# Nanobody mutations against a phosphotransferase

The target is protein-N(Pi)-phosphohistidine--N-acetyl-D-glucosaminephosphotransferase from Luteimicrobium.

Target sequence: MTSPHEDVVTAVPATRLVLSAPLDGVVHAIEDVPDHVFSAGIAGPGVAIEPDRPTHGPALAHAPVAGRLVTLFAHAFAVEPSPGTTVLVHLGIDTVRLAGEGFALYAAEGEQVAQGDPVIGWDPDGVEARGLGVLCPVVALQAEPGSVELLVEPGRQVTAGTPLLAWTPPTAA

Starting nanobody, numbered sequentially: DVQLQASGGGSVQAGGSLRLSCVASQNNLSDYVMGWYRQVPGSQRERVALIHGDVADYAGSVEGRFTISRDNAKNSIYLQMNNLKPEDSAVYYCRAAHNKVYWGQGTQVTVSS

Modelled complex:
């Protein structure tokens, strides 16, 4: 008689997370990002957004999901909706080199954010004038590629809050 | 360092109004993201309203009822709170941020039903 206590181990995910666009802009395939860590999927599956350029004030990057803001740099942030699940938003490419110039914090590290809360305001025109790329990767960190579904085809315009990705992470052990 | 002094809290009946003020010790904060957070005991601090340049942002729970504004001559920001509800009761904190976040002392708002 086979004991069932070890025969079936499923990491069946209990919750599907819908990640919203953190920015207004045009969606690009992650492979289009001119940075190998993103384009080769090393950081995780996702997309990039080419930001719209507002006529007044900064471009705003918003939380793609509700959770704890576990990382907050001037140019990038990560939200953890539950332990072991982290979504990274990176504003522009190589923008760490700007040492915060052109970026301003709307949130605080460790803060619990709601989906759609503003996190960083920035100036993509200023980044571009400095010769840096403005594509913004949005990735499910270290997620299995098959666990993330694109909800928006590359080439489409989105506004902040538009459903962008669906992520079904494994259930925590 | 930026020092922030918040005032204008108090007790009010539901449906009433209050105006919070925050004065900064340092001038020329136009590049800073200024604003208000609030905290109920046992909970984390939550965003209420932010102002950066002439752009304002509000939490959904207060949109349409609260208005943030800035007076550069007085080095101050304000939060006009209308149609107050008991769930707006909290300690309200003034905040300024650029690359670093600075917090003021809290001011208590109590809304009784």
């Amino acid at each position: 008689m086979t004991s069932p206590h070890e025969d079936v181990v499923t990491a069946v995910p209990a919750t599907r997370l819908v990640l919203s666009a953190p920015l207004d802009g045009v969606v690009h395939a992650i492979e289009d990002v001119p940075d190998h860590v993103f384009s080769a999927g090393i950081a995780g599956p996702g997309v990039a957004i080419e930001p719209d350029r507002p006529t007044h004030g900064p471009a705003l990057a918003h939380a793609p999901v509700a959770g704890r803001l576990v990382t907050l740099f001037a140019h990038a942030f990560a939200v953890e909706p539950s332990p072991g699940t982290t979504v990274l938003v990176h504003l522009g490419i190589d923008t760490v080199r700007l040492a915060g110039e052109g970026f301003a914090l709307y949130a605080a590290e460790g803060e619990q954010v709601a989906q759609g809360d503003p996190v960083i305001g920035w100036d993509p025109d200023g980044v571009e004038a400095r010769g840096l790329g403005v594509l913004c990767p949005v990735v499910a960190l270290q997620a299995e590629p098959g666990s993330v579904e694109l909800l928006v085809e590359p080439g489409r315009q989105v506004t902040a809050g538009t459903p962008l990705l669906a992520w079904t992470p494994p259930t925590a052990a | 360092d930026v020092q922030l002094q918040a005032s204008g809290g108090g007790s009010v009946q539901a449906g009433g109004s209050l105006r919070l003020s925050c004065v900064a010790s340092q001038n020329n904060l136009s590049d800073y993201v200024m604003g208000w957070y609030r905290q109920v005991p046992g909970s984390q601090r939550e965003r209420v309203a932010l102002i950066h340049g002439d752009v304002a942002d509000y939490a959904g729970s207060v949109e349409g009822r609260f208005t943030i504004s800035r007076d550069n001559a007085k080095n101050s920001i304000y939060l006009q709170m209308n149609n107050l509800k008991p769930e707006d009761s909290a300690v309200y904190y003034c905040r300024a941020a650029h690359n670093k976040v600075y917090w003021g002392q809290g001011t208590q708002v109590t809304v009784s039903s």

All structures and binding outcomes here are predictions from computer models, not measurements.

## 1. L50->R

Is binding impaired by L50->R in CDR2?

Prediction: Yes, severely. The binder's L50 rests against target Y106, but with arginine the complex cannot be modelled reliably. A long, positively charged side chain may fit poorly beside that ring.

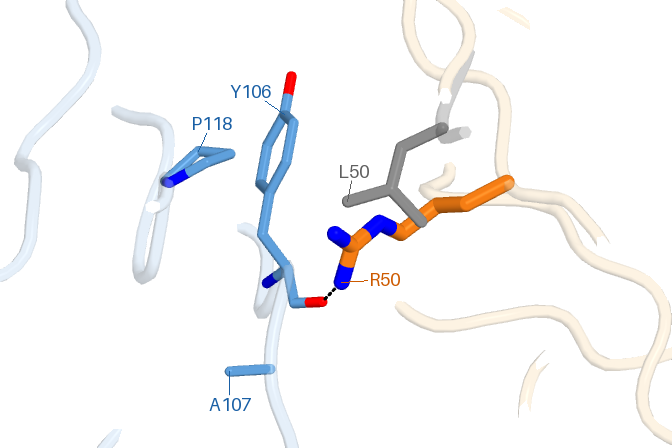
L50->R near target Y106, A107 and P118, with the old side chain gray, the new one orange and target residues blue. Here and below, any dashes link polar atoms that lie close in one sampled model; the description keeps to bonds found in a majority of the models.

## 2. V33->Y

What does V33->Y in CDR1 do to binding?

Prediction: Collapse. The binder's V33 nestles against target A104, L105 and Y106, whereas the mutant finds no convincing placement. Tyrosine is probably too bulky here.

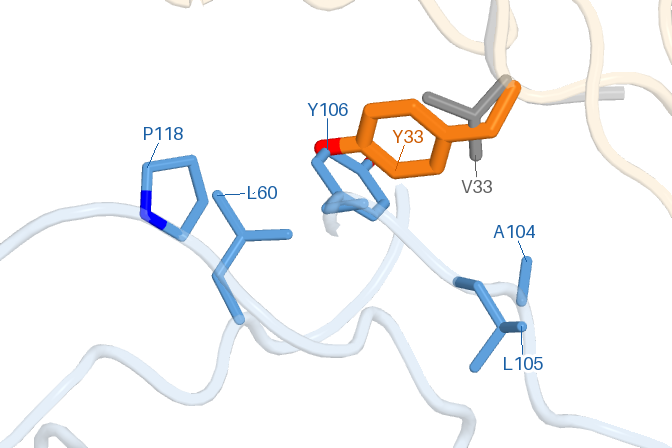
V33->Y laid onto the earlier pose, with target L60, A104, L105, Y106 and P118.

## 3. N99->G

How would N99->G in CDR3 change the interaction?

Prediction: It likely wouldn't change its strength. The binder's N99 only grazes target A99, G100 and L105, and glycine makes no lasting contact. The nanobody shifts, gaining a salt bridge from its R95 to target E111 but losing packing on target A104, Y106 and P58. These changes may offset each other.

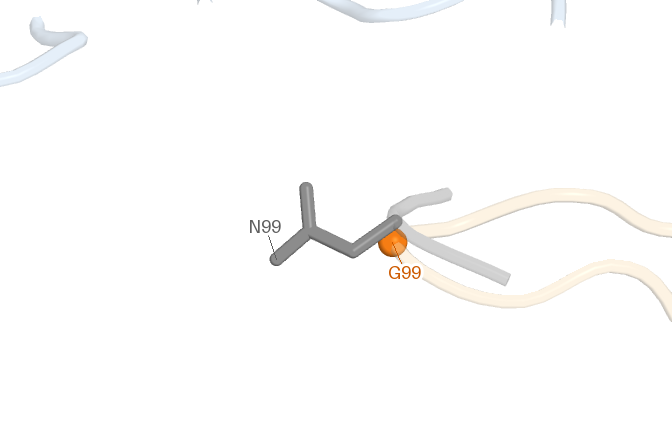
N99->G with the old binder laid onto the new pose and no target residue close enough to draw.

## 4. H98->E

How is binding affected by H98->E in CDR3?

Prediction: It isn't, really. Both residues hydrogen-bond to target L105 backbone to backbone, which may explain why the swap is tolerated. Binder H52 loses touch with target P58 at little apparent cost.

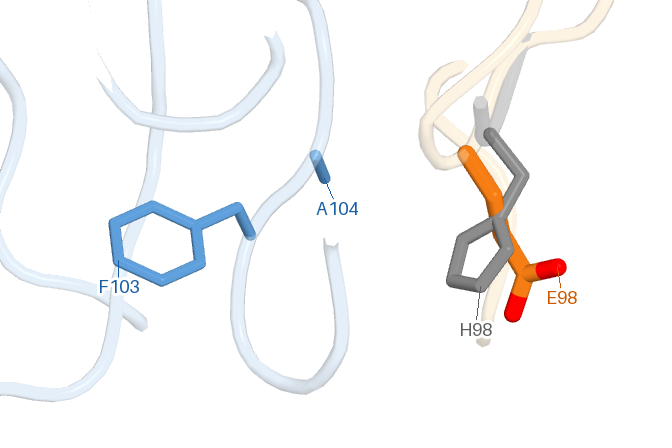
H98->E beside target F103 and A104.

## 5. K100->W

Does K100->W in CDR3 impair binding?

Prediction: Yes, greatly. The binder's K100 merely brushes target L105, yet tryptophan leaves no trustworthy model of the complex. So faint a contact does not explain the loss.

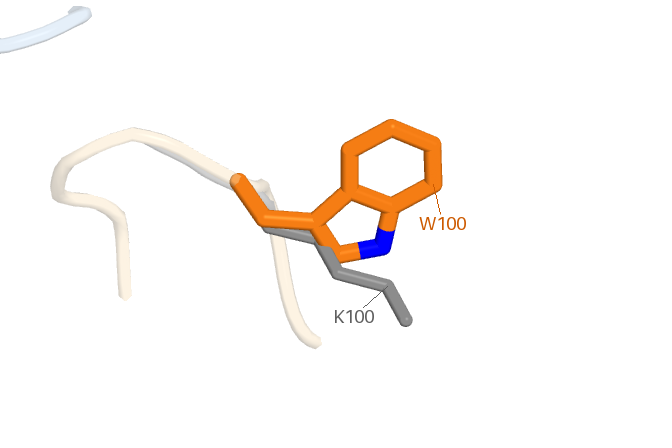
K100->W, with no target residue near enough to show.

## 6. L50->I

What is the binding consequence of L50->I?

Prediction: None. Isoleucine, similarly sized and hydrophobic, keeps the packing on target Y106. Binder R47 trades its salt bridge from target D117 to E111 and hydrogen-bonds to the P118 backbone. Meanwhile, binder D57 nears the like-charged target D117, and the binder loses H52's contact with P58 and R95's bond to Y106. The starting design remains the current lead.

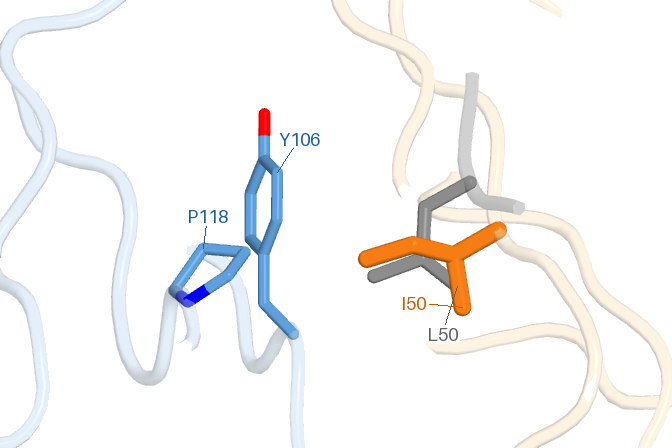
L50->I with target Y106 and P118.

## 7. R95->V

How would R95->V in CDR3 change the interaction?

Prediction: It would weaken it drastically. The binder's R95 hydrogen-bonds to the backbone of target L105 and Y106. Valine's short, nonpolar side chain cannot do this, which may be why no dependable pose emerges.

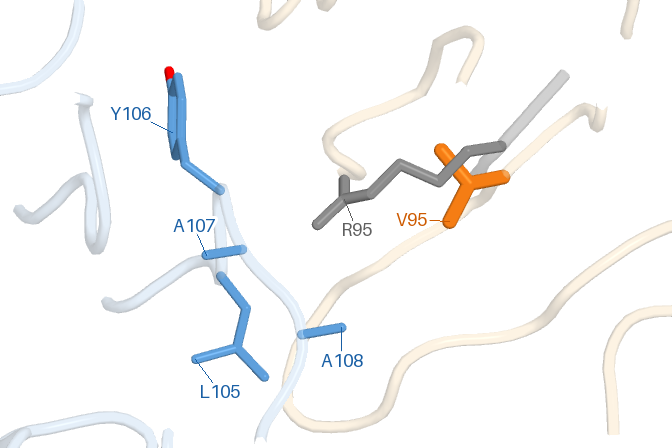
R95->V with target L105, Y106, A107 and A108.

## 8. R95->L

How is binding affected by R95->L?

Prediction: Very negatively. Leucine reaches farther than valine, but it too cannot hydrogen-bond to the target backbone, and the docking is again uncertain. Extra hydrophobic length seems no substitute for arginine's polar tip.

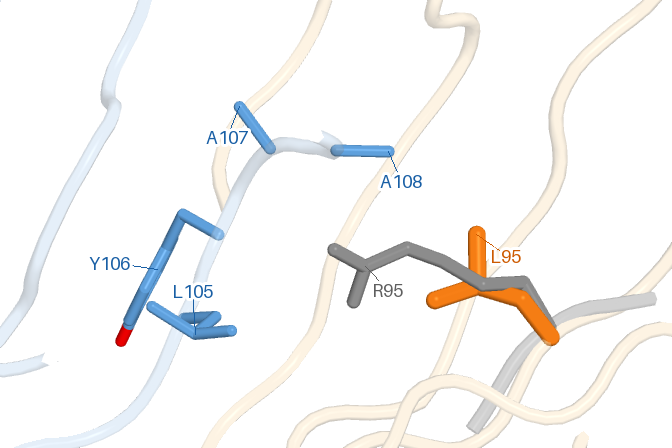
R95->L laid onto the earlier pose, with target L105, Y106, A107 and A108.

## 9. H98->W

Is binding impaired by H98->W?

Prediction: Yes, impaired. The mutant has no reliable pose to preserve the backbone bond with target L105. Since glutamate is tolerated here, tryptophan's bulk is a plausible cause.

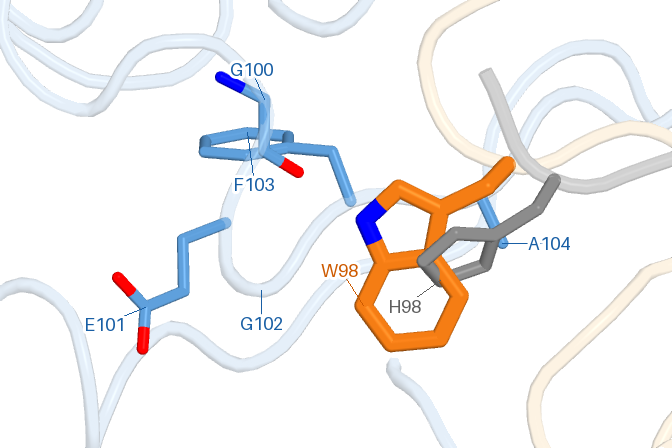
H98->W beside target G100, E101, G102, F103 and A104.

## 10. D57->N

What verdict describes the effect of D57->N in CDR2 on binding?

Prediction: Improvement. Asparagine keeps aspartate's packing on target P118, and binder D54 gains a hydrogen bond to target H56. Removing a negative charge may also ease repulsion from nearby target D117. This mutant becomes the current lead.

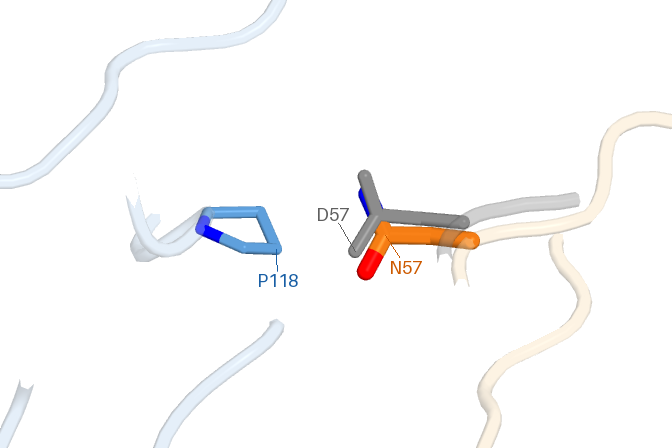
D57->N against target P118.

## 11. V33->L

How would V33->L change the interaction?

Prediction: It would strengthen it. In the current lead, binder V33 touches target A104 and Y106; leucine touches Y106 and P118 instead, and the nanobody shifts. Binder D31 gains a hydrogen bond to Y106, L50 meets target D117 and H52 meets target L60, while framework Y37 loses its contacts with Y106 and E111.

Leucine seems to add useful hydrophobic reach without tyrosine's bulk. The current lead now carries D57->N and V33->L.

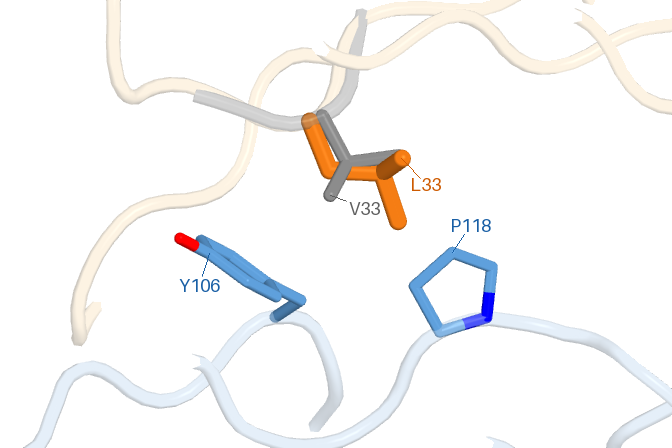
V33->L with the old binder laid onto the new pose, beside target Y106 and P118.

## 12. H52->I

How is binding affected by H52->I in CDR2?

Prediction: Negatively. The binder's H52 lies against target P58, L60 and Y106 and hydrogen-bonds to Y106. Isoleucine keeps only the L60 and Y106 packing. Binder D31 also loses its bond to Y106, and L50 its contact with D117. A ring that both packs and hydrogen-bonds appears better suited, so histidine stays.

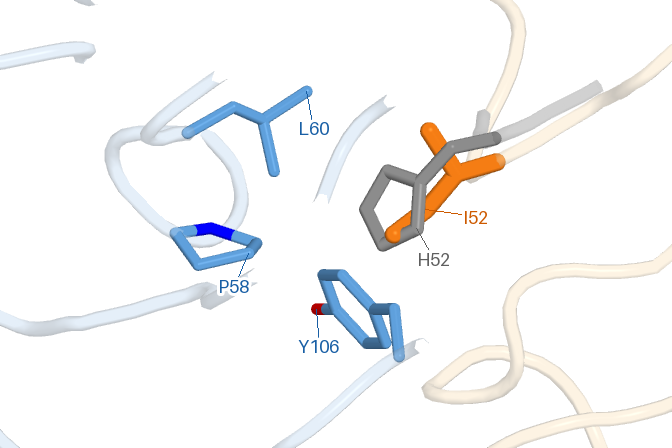
H52->I with target P58, L60 and Y106.

## 13. R95->L

Does R95->L impair binding in the current lead?

Prediction: Yes, severely. Binder R95 now hydrogen-bonds to the target Y106 backbone and forms a salt bridge with E111. Leucine can supply neither, a likely reason the complex again has no credible pose.

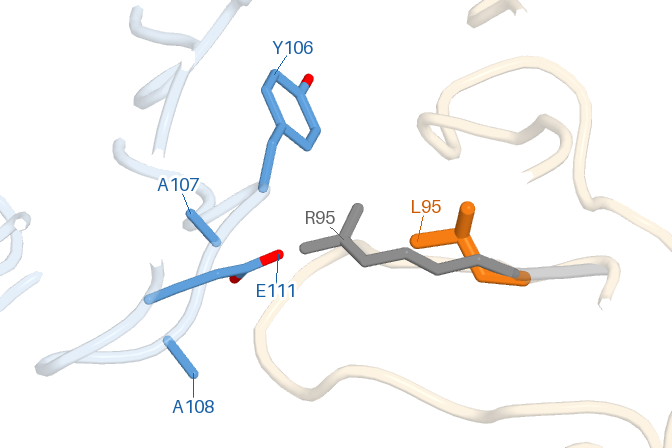
R95->L laid onto the earlier pose, with target Y106, A107, A108 and E111.

## 14. V55->E

What does V55->E in CDR2 do to binding?

Prediction: Improvement. The binder's V55 makes no consistent contact, whereas the longer, polar glutamate hydrogen-bonds to target H62. That added bond probably accounts for the gain, and the mutation joins the current lead.

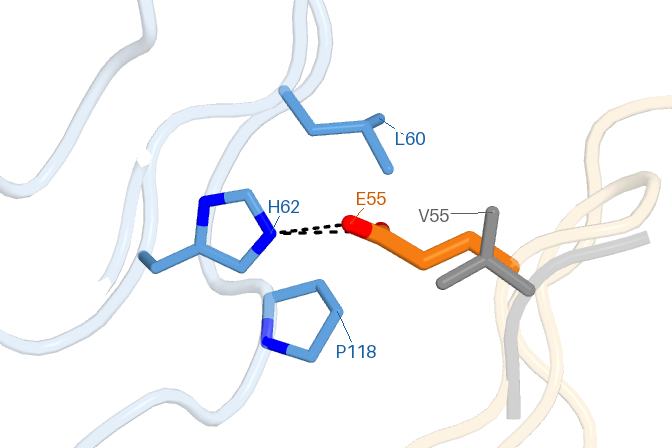
V55->E with target L60, H62 and P118.

## 15. L50->N

How would L50->N change the interaction?

Prediction: It would strengthen it. By now, binder L50 sits against target D117, a hydrophobic group beside a carboxylate. Asparagine hydrogen-bonds to D117 instead, probably a better chemical match in this pose. The mutation is kept.

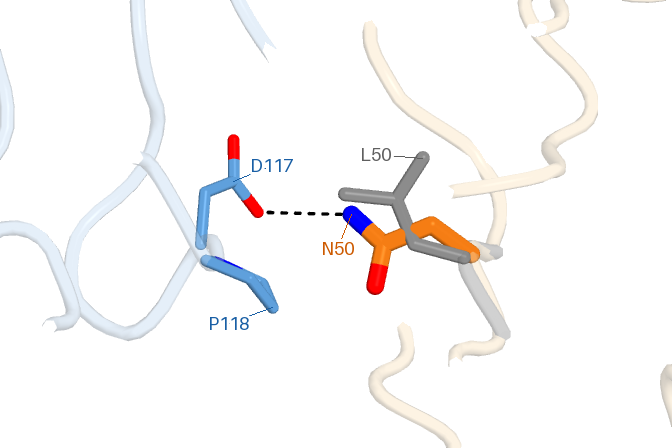
L50->N with target D117 and P118.

## What this target wants

The best design combines V33->L, L50->N, V55->E and D57->N. It has a confidently modelled interface and is predicted to bind far better than the start.

Final sequence: DVQLQASGGGSVQAGGSLRLSCVASQNNLSDYLMGWYRQVPGSQRERVANIHGDEANYAGSVEGRFTISRDNAKNSIYLQMNNLKPEDSAVYYCRAAHNKVYWGQGTQVTVSS

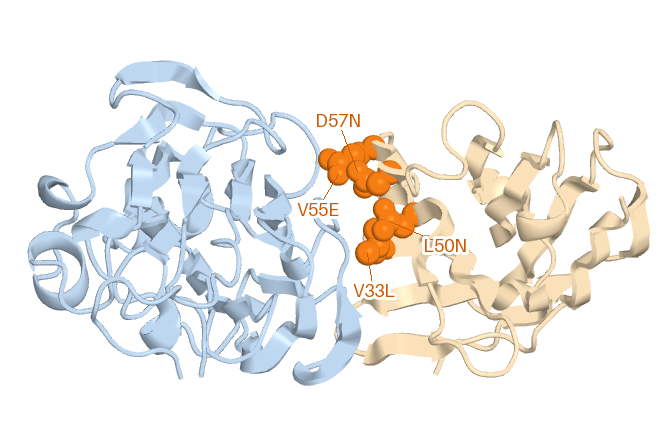
The final complex, with the target pale blue, the binder pale orange and the mutated side chains as orange spheres.

The predictions favor surrounding target Y106. Binder L33 and A97 pack against it, D31 hydrogen-bonds to it, and H52 does both while also touching target P58 and L60. Position 33 suits a medium-sized hydrophobic side chain, and 52 a polar ring. Arginine at 95 appears essential, bonding to the Y106 backbone and pairing with target E111. Further along CDR3, H98, N99 and V101 meet target A104, L105 and A107, respectively.

Around that core, the models favor matched polar partners: binder R47 and a compact, neutral N50 for target D117, E55 for target H62, and an uncharged asparagine at 57. They argue against nonpolar replacements at 52 or 95, arginine at 50, tyrosine at 33, and tryptophan at 98 or 100.